# A helical minibinder against Synechocystis Ycf40

The target was the Ycf40 protein of Synechocystis, or possibly one domain of it: MTSDPITLLVNGDRQIASSPVTLPDFLQNQGFNLRLIAVEYNGEILHRQFWPETQLQNGDRLEVVTIVGGG

The starting design was an 89-residue minibinder: DPNEPDWVMVTLVFKAYRDIQRKIKSGKGVDREELIREKKKVLKMSEEFLKEVEKQLAEAEGMEELREILNYIKNGLKIRMRNLRKLLQ

The predicted pose of the binder on its target:
Amino acid sequence: MTSDPITLLVNGDRQIASSPVTLPDFLQNQGFNLRLIAVEYNGEILHRQFWPETQLQNGDRLEVVTIVGGG
Amino acid sequence: DPNEPDWVMVTLVFKAYRDIQRKIKSGKGVDREELIREKKKVLKMSEEFLKEVEKQLAEAEGMEELREILNYIKNGLKIRMRNLRKLLQ
């Protein structure tokens, strides 16, 4: 088992995560409500049916858009 | 897909609001007139998307989970639109 740290850009901020990690697991660990967000993965909108098969890699960029809150 | 919200439009519109807020908070030298035009464009997009959300709600009778998410989207749009209109006054 290799658990290497990876660096992600999440909404413009650097975040450290331990690989391997899937997109939904990462998002839940960050406290997002997966029902109430949309994700842009490396510049492309990633539909949620593809989230479970998405393994995050070093250097990945995520734009996580929440529909709750005041903006 | 009528069984899902339009997640592409959610991304485009809600991200645009976040981008505007980042520009306001950063205080970086963004052209005031350009930002006003951007705000007006985003507001217009929001008004159009809200109409589509309300239409989808009307067509989603009996689809409890879809209706719940659509109401979250609707409320999120309305709050953001209200705040953006205030910024444009």

Every structure and outcome here came from prediction, and none was measured in an experiment.

The binder lay against the target's strands and loops using helices 1 and 3. On helix 1, W7 rested against target R48, V8 and T11 against target I45, and F14 against target V65 and I67. Binder K15 formed a salt bridge with target E40 and touched target E63. Binder R18 paired with E63 and hydrogen-bonded to target N11 and the backbone of target V64, while binder R22 bonded to the N11 backbone.

On helix 3, E68 paired with target R35, and I69 leaned on the same arginine. Binder Y72 covered target L36, I67 and V68, with binder I73 also meeting I67. Binder R80 hydrogen-bonded to the backbone of target V68 and G69 and lay against target G71.

Each design made swaps in the binder of the best design so far and was compared with it. Swaps were carried forward only where stated.

Design 1. I69D/N83Q underperformed in silico by a wide margin. On helix 3, D69 replaced the isoleucine's nonpolar contact with target R35 by a salt bridge, and Q83 lost the asparagine's faint touch on target G70. Binder V10 and R80 gained contacts with target I67, but binder Y72 left it and R80 left target G71. The new charge pair may have been too exposed to water to repay the disturbed packing.

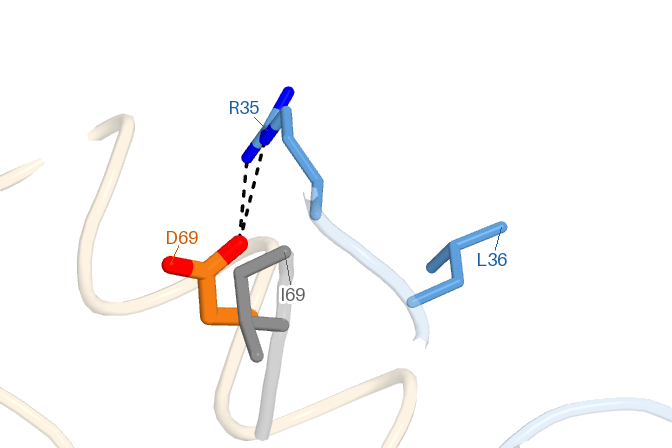
I69D beside target R35 and L36, with the old side chain in gray, the new one in orange and target residues in blue. Dashes in these pictures mark polar contacts in a single prediction; only those that persist from model to model count as bonds in the text.

Design 2. R22L/I73W came out far behind in the prediction, and the binder could not be placed reliably. Leucine could not supply the hydrogen bond from binder R22 to the target N11 backbone, and tryptophan put a much larger group where binder I73 had met target I67. Crowding was a plausible cause, although the swaps were not separated.

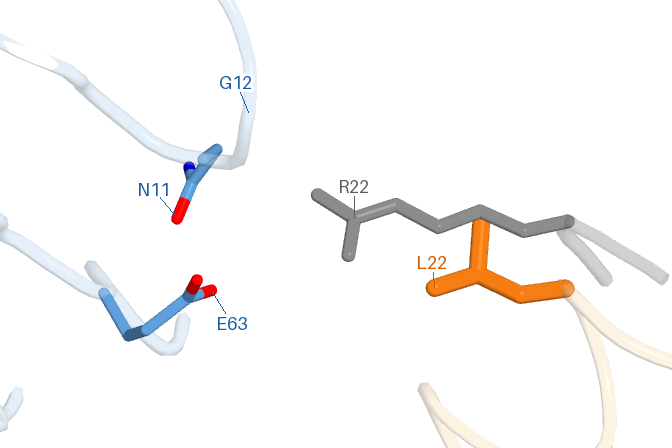
R22L near target N11, G12 and E63.

Design 3. W7E/I69F was predicted to bind much more weakly. Binder E7 kept contact with target R48, formed a salt bridge to it and reached target H47, while binder F69 met target I67 instead of R35. Binder V10 also reached I67, but binder F14 lost target V65, Y72 lost I67 and R22 lost its hydrogen bond. Changes on both helices suggested a shifted fit that the added salt bridge did not offset.

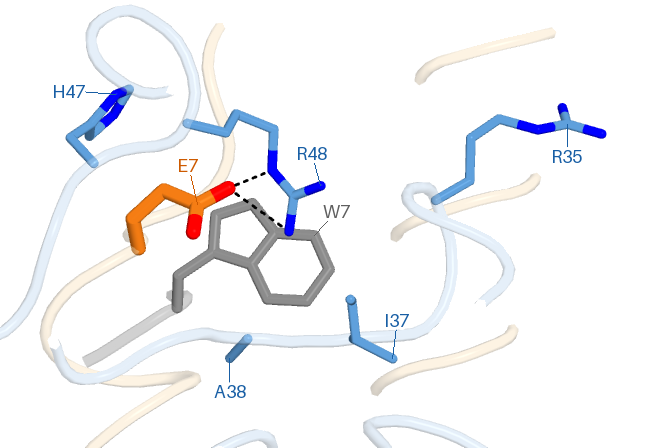
W7E among target R35, I37, A38, H47 and R48.

Design 4. I69M/N83S underperformed in silico. The flexible methionine only grazed target R35, where the branched isoleucine had sat firmly, and serine gave up the slight contact with target G70. Binder R80 also left target G71. Helix 3 seemed to have loosened at both ends of its contact surface.

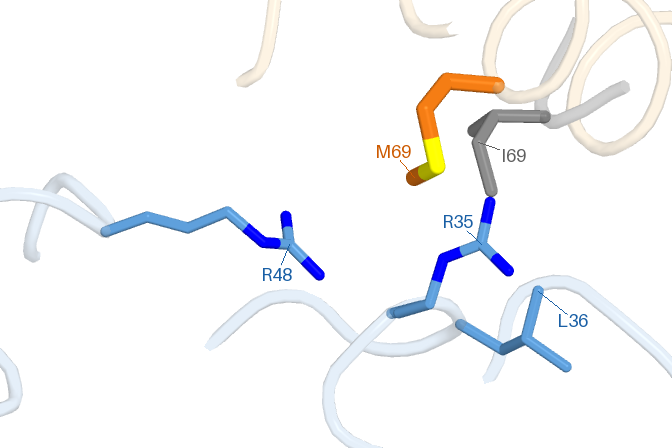
I69M beside target R35, L36 and R48.

Design 5. With F14Y/Y72R, the binder came out behind in the prediction. Binder Y14 kept the phenylalanine's contacts with target V65 and I67 and added T66. Binder R72 held on to target I67 but lost L36 and V68. Either the lost coverage or the introduction of polar groups beside a nonpolar patch could have been responsible.

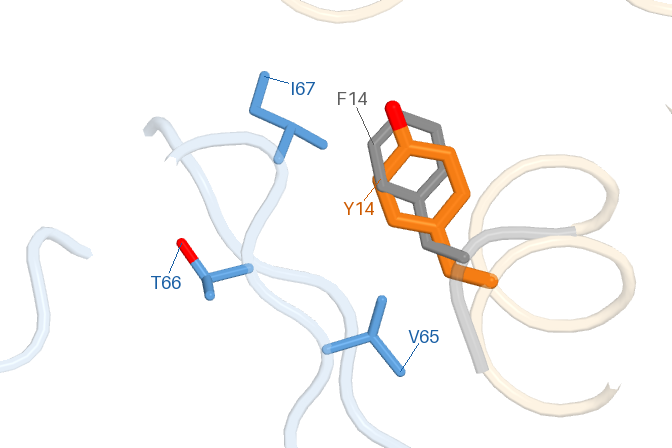
F14Y against target V65, T66 and I67.

Design 6. V8D/F14N underperformed heavily in silico and yielded no dependable binding arrangement. Binder V8 had touched target I45, and binder F14 had covered target V65 and I67. Aspartate and asparagine are costly to strip of water, and these nonpolar side chains offered no hydrogen bonds in return, which probably explained the loss.

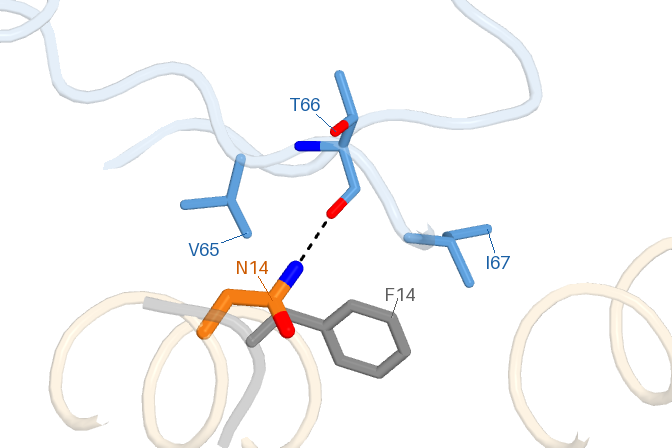
F14N near target V65, T66 and I67.

Design 7. Predicted binding was far weaker for F14H/Q21N. The smaller, more polar ring of binder H14 kept target V65 but lost I67, and binder N21 lost the glutamine's brush with target G71. Binder R18 and R22 lost their hydrogen bonds, while at the other end of helix 1, E4 paired with target R48 and W7 reached target I37 and A38. The helix appeared to have tilted, perhaps for want of the phenylalanine's support.

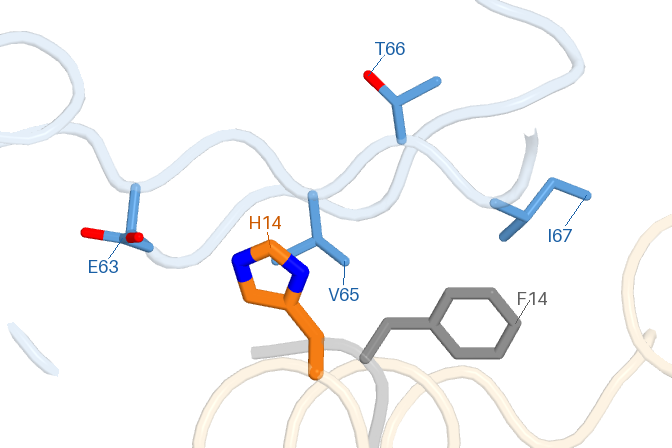
F14H beside target E63, V65, T66 and I67.

Design 8. R22E/E68D came out about level in the prediction and was not kept. Binder E22 lost the arginine's bond to the target N11 backbone, while the shorter binder D68 still paired with target R35. The R22 bond therefore looked dispensable, which cast more suspicion on I73W in design 2.

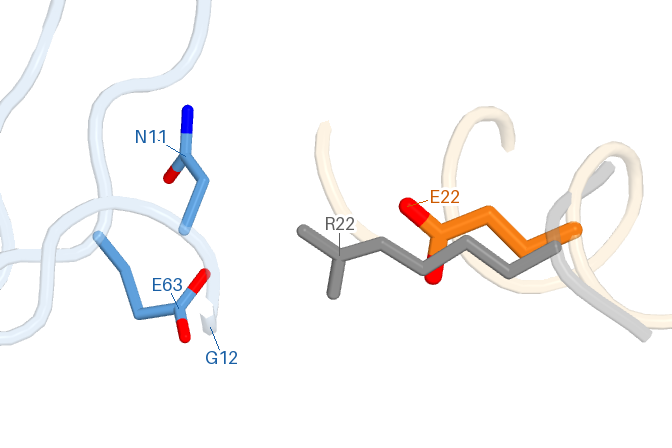
R22E near target N11, G12 and E63.

Design 9. W7E/R80M fell far behind in the prediction, with no trustworthy placement on the target. Glutamate removed the broad ring that had rested against target R48, and methionine could not replace the hydrogen bonds from binder R80 to the backbone of target V68 and G69. Weakening two distant parts of the interface at once may have been too much.

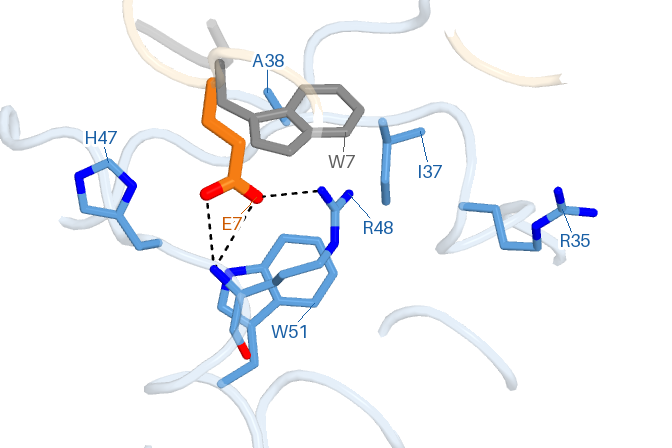
W7E near target R35, I37, A38, H47 and R48.

Design 10. E4M/E68D outperformed the starting design in silico and became the best design so far, with both swaps carried forward. Binder position 4, in a loop, made no lasting target contact as either residue, and binder D68 preserved the salt bridge with target R35. Binder R80 gained a hydrogen bond to the backbone of target T66. The contacts at the swapped positions did not explain the improvement.

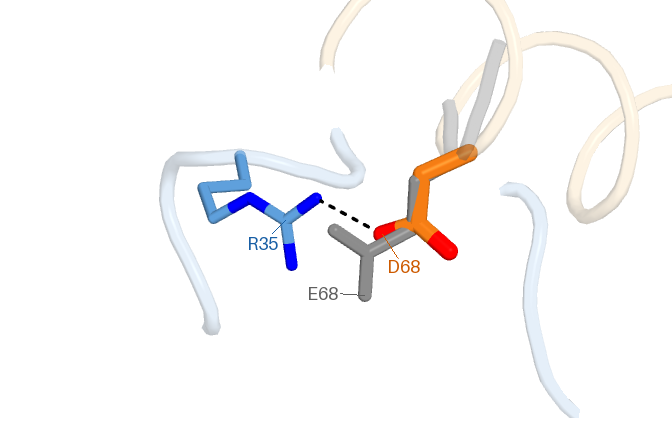
E68D beside target R35.

Design 11. F14H/G76K underperformed sharply in silico, and the binder's position became uncertain. Histidine again replaced the nonpolar ring over target V65 and I67. On helix 3, a long, charged lysine replaced a glycine that had just skimmed I67. Both swaps brought polarity to the same nonpolar spot, and the lysine may also have lacked room.

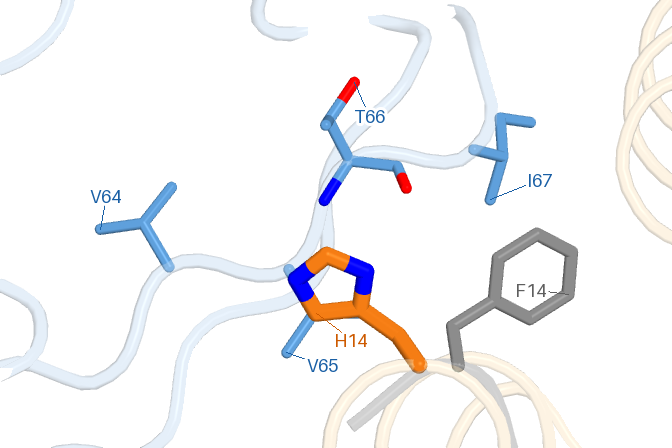
F14H, laid onto the earlier design's pose, with target V64, V65, T66 and I67.

Design 12. Y72N/R80H was predicted to bind more weakly. Binder N72 kept target L36 and I67 but lost V68, and binder V10 gained contact with I67. Binder H80 merely brushed target G69 and G70, whereas arginine had bonded to the backbone of target T66, V68 and G69 and lain against G71. Histidine was probably too short to follow this stretch of exposed backbone.

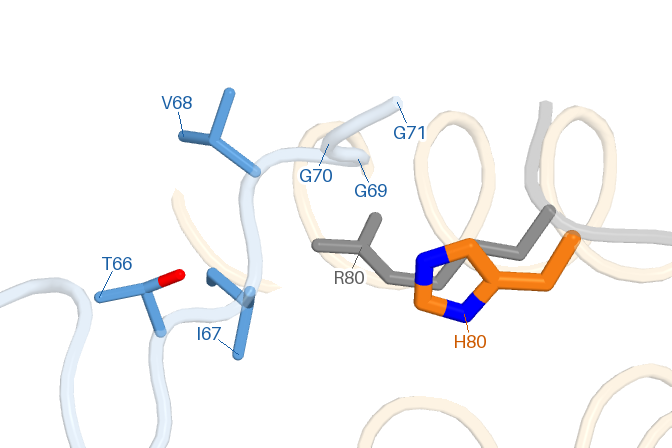
R80H beside the target stretch from T66 to G71.

Design 13. F14Q/R22H came out well behind in the prediction, without a credible docked structure. Glutamine put a polar amide where binder F14 had covered target V65 and I67, and histidine replaced the arginine bonded to the target N11 backbone. Since design 8 had tolerated losing that bond, F14Q was the likelier cause.

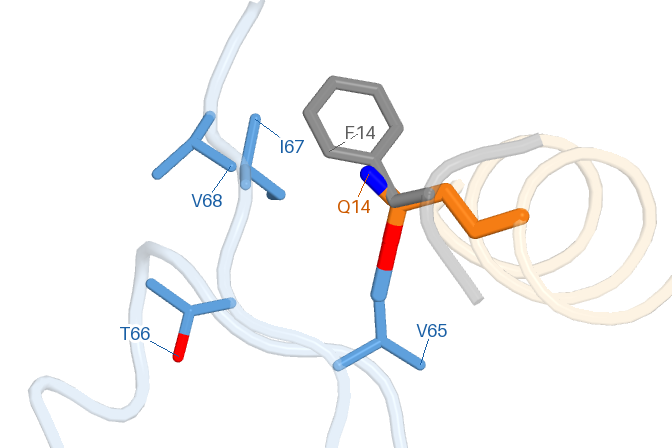
F14Q near target V65, T66, I67 and V68.

Design 14. Q21Y/E65S underperformed in silico. Binder Y21, for all its added bulk, only skimmed target G71, as glutamine had. On helix 3, binder E65 had formed a salt bridge with target R35 in the best design so far, and serine left only a faint contact. The loss of that charge pair offered the simplest explanation.

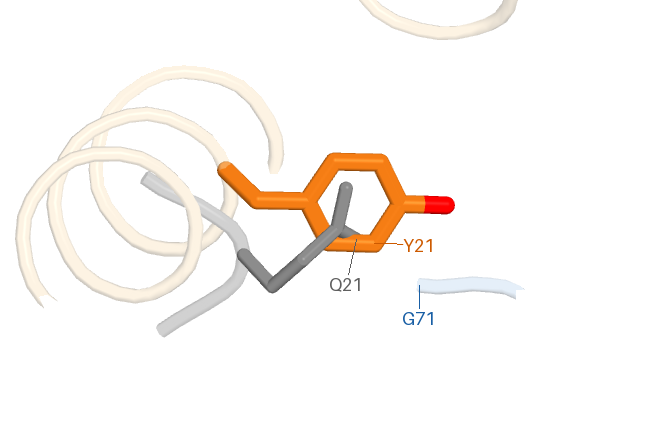
Q21Y beside target G71.

Design 15. W7M/F14Y was predicted to bind far more weakly, and no convincing complex emerged. Methionine replaced the flat ring of binder W7, which had lain against target I37 and R48, and tyrosine added a hydroxyl near target V65 and I67. Y14 had still allowed docking in design 5, so losing the tryptophan probably contributed.

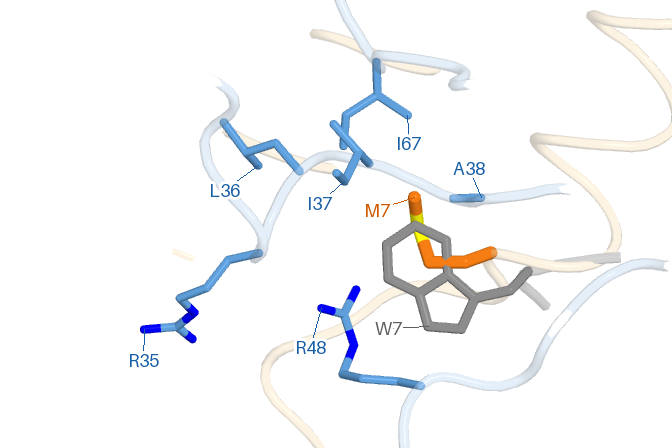
W7M near target R35, L36, I37, A38, R48 and I67.

Design 16. T11F/D68E was predicted to bind more tightly and became the best design so far, retaining M4. Binder T11 had touched target E40 and I45, and phenylalanine extended this to A38, V39, E63 and V65. Restored binder E68 kept the salt bridge with target R35. Binder W7, L12 and K15 gained contacts with target I67, I45 and E63, respectively, although K15 lost its salt bridge to target E40 and binder R80 its bond to target V68. The ring seemed to fill space across the strands that threonine had left open, making it the likelier source of the gain.

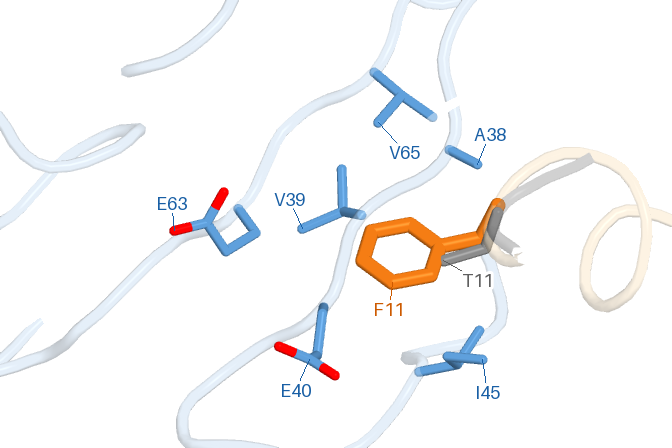
T11F among target A38, V39, E40, I45, E63 and V65.

Design 17. I69V/Y72G performed about the same in silico and was not adopted. Binder V69 only grazed target R35 and I67, and binder G72 gave up the tyrosine's coverage of target L36 and V68, keeping a trace of contact with I67. Binder W7 lost I67, while binder R80 regained its bond to the V68 backbone. With F11 present, this part of helix 3 apparently mattered less than its contacts suggested.

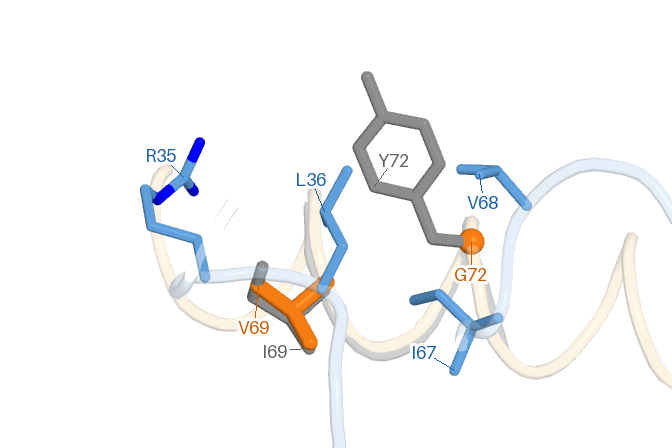
Y72G and I69V beside target R35, L36, I67 and V68.

Design 18. F11L/R80Y came out behind in the prediction. Binder L11 kept target A38, E40, I45 and V65 but did not reach V39 or E63. Binder Y80 lost the arginine's contact with target G71 and only brushed T66. Binder L12, I69 and Y72 also lost contacts with target I45, R35 and I67, respectively. Leucine may have filled the site less completely, though R80Y could have shared the blame.

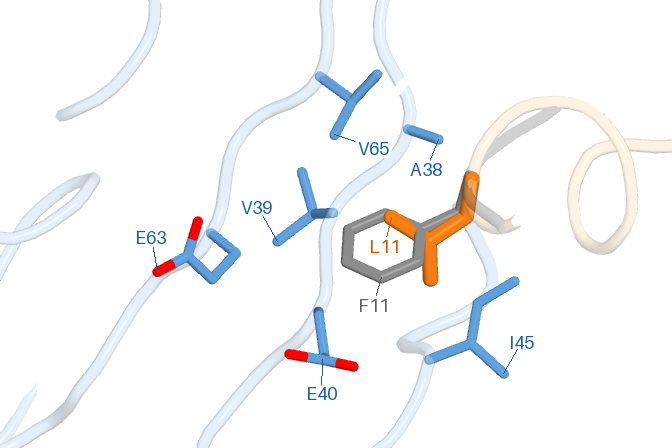
F11L among target A38, V39, E40, I45, E63 and V65.

Design 16 was the best overall. It differed from the start only by E4M/T11F, far outperformed it in silico and had a confidently predicted interface.

Its sequence was: DPNMPDWVMVFLVFKAYRDIQRKIKSGKGVDREELIREKKKVLKMSEEFLKEVEKQLAEAEGMEELREILNYIKNGLKIRMRNLRKLLQ

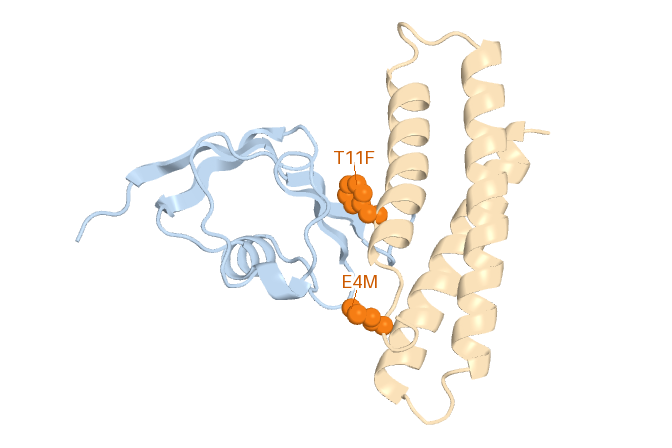
The final complex, with the target in pale blue, the binder in pale orange and the side chains that differ from the start as orange spheres.

Because swaps always came in pairs, the preferences at single positions remained inferences. The predictions favored large nonpolar side chains on helix 1: phenylalanine at 11 across target A38, V39, I45 and V65, phenylalanine at 14 over target V65 and I67, and tryptophan at 7 against target I37, R48 and I67. Binder V8 and L12 flanked target I45, and binder I73 met I67. Around this core, the better designs kept binder R18 paired with target E63, arginine at binder 80 beside the target's glycine-rich tail, and acidic residues facing target R35, with either glutamate or aspartate serving at binder 68. Binder R22 and Y72 could each be replaced in at least one setting, and M4 had no evident role at the interface.

The predictions disfavored every design that replaced binder W7, F14 or R80, and those that put bulk at binder 73 or 76 beside target I67. Exchanging nonpolar contacts for new salt bridges also fared poorly. What they favored for this target was close nonpolar coverage of its strands, with charged groups kept around the rim.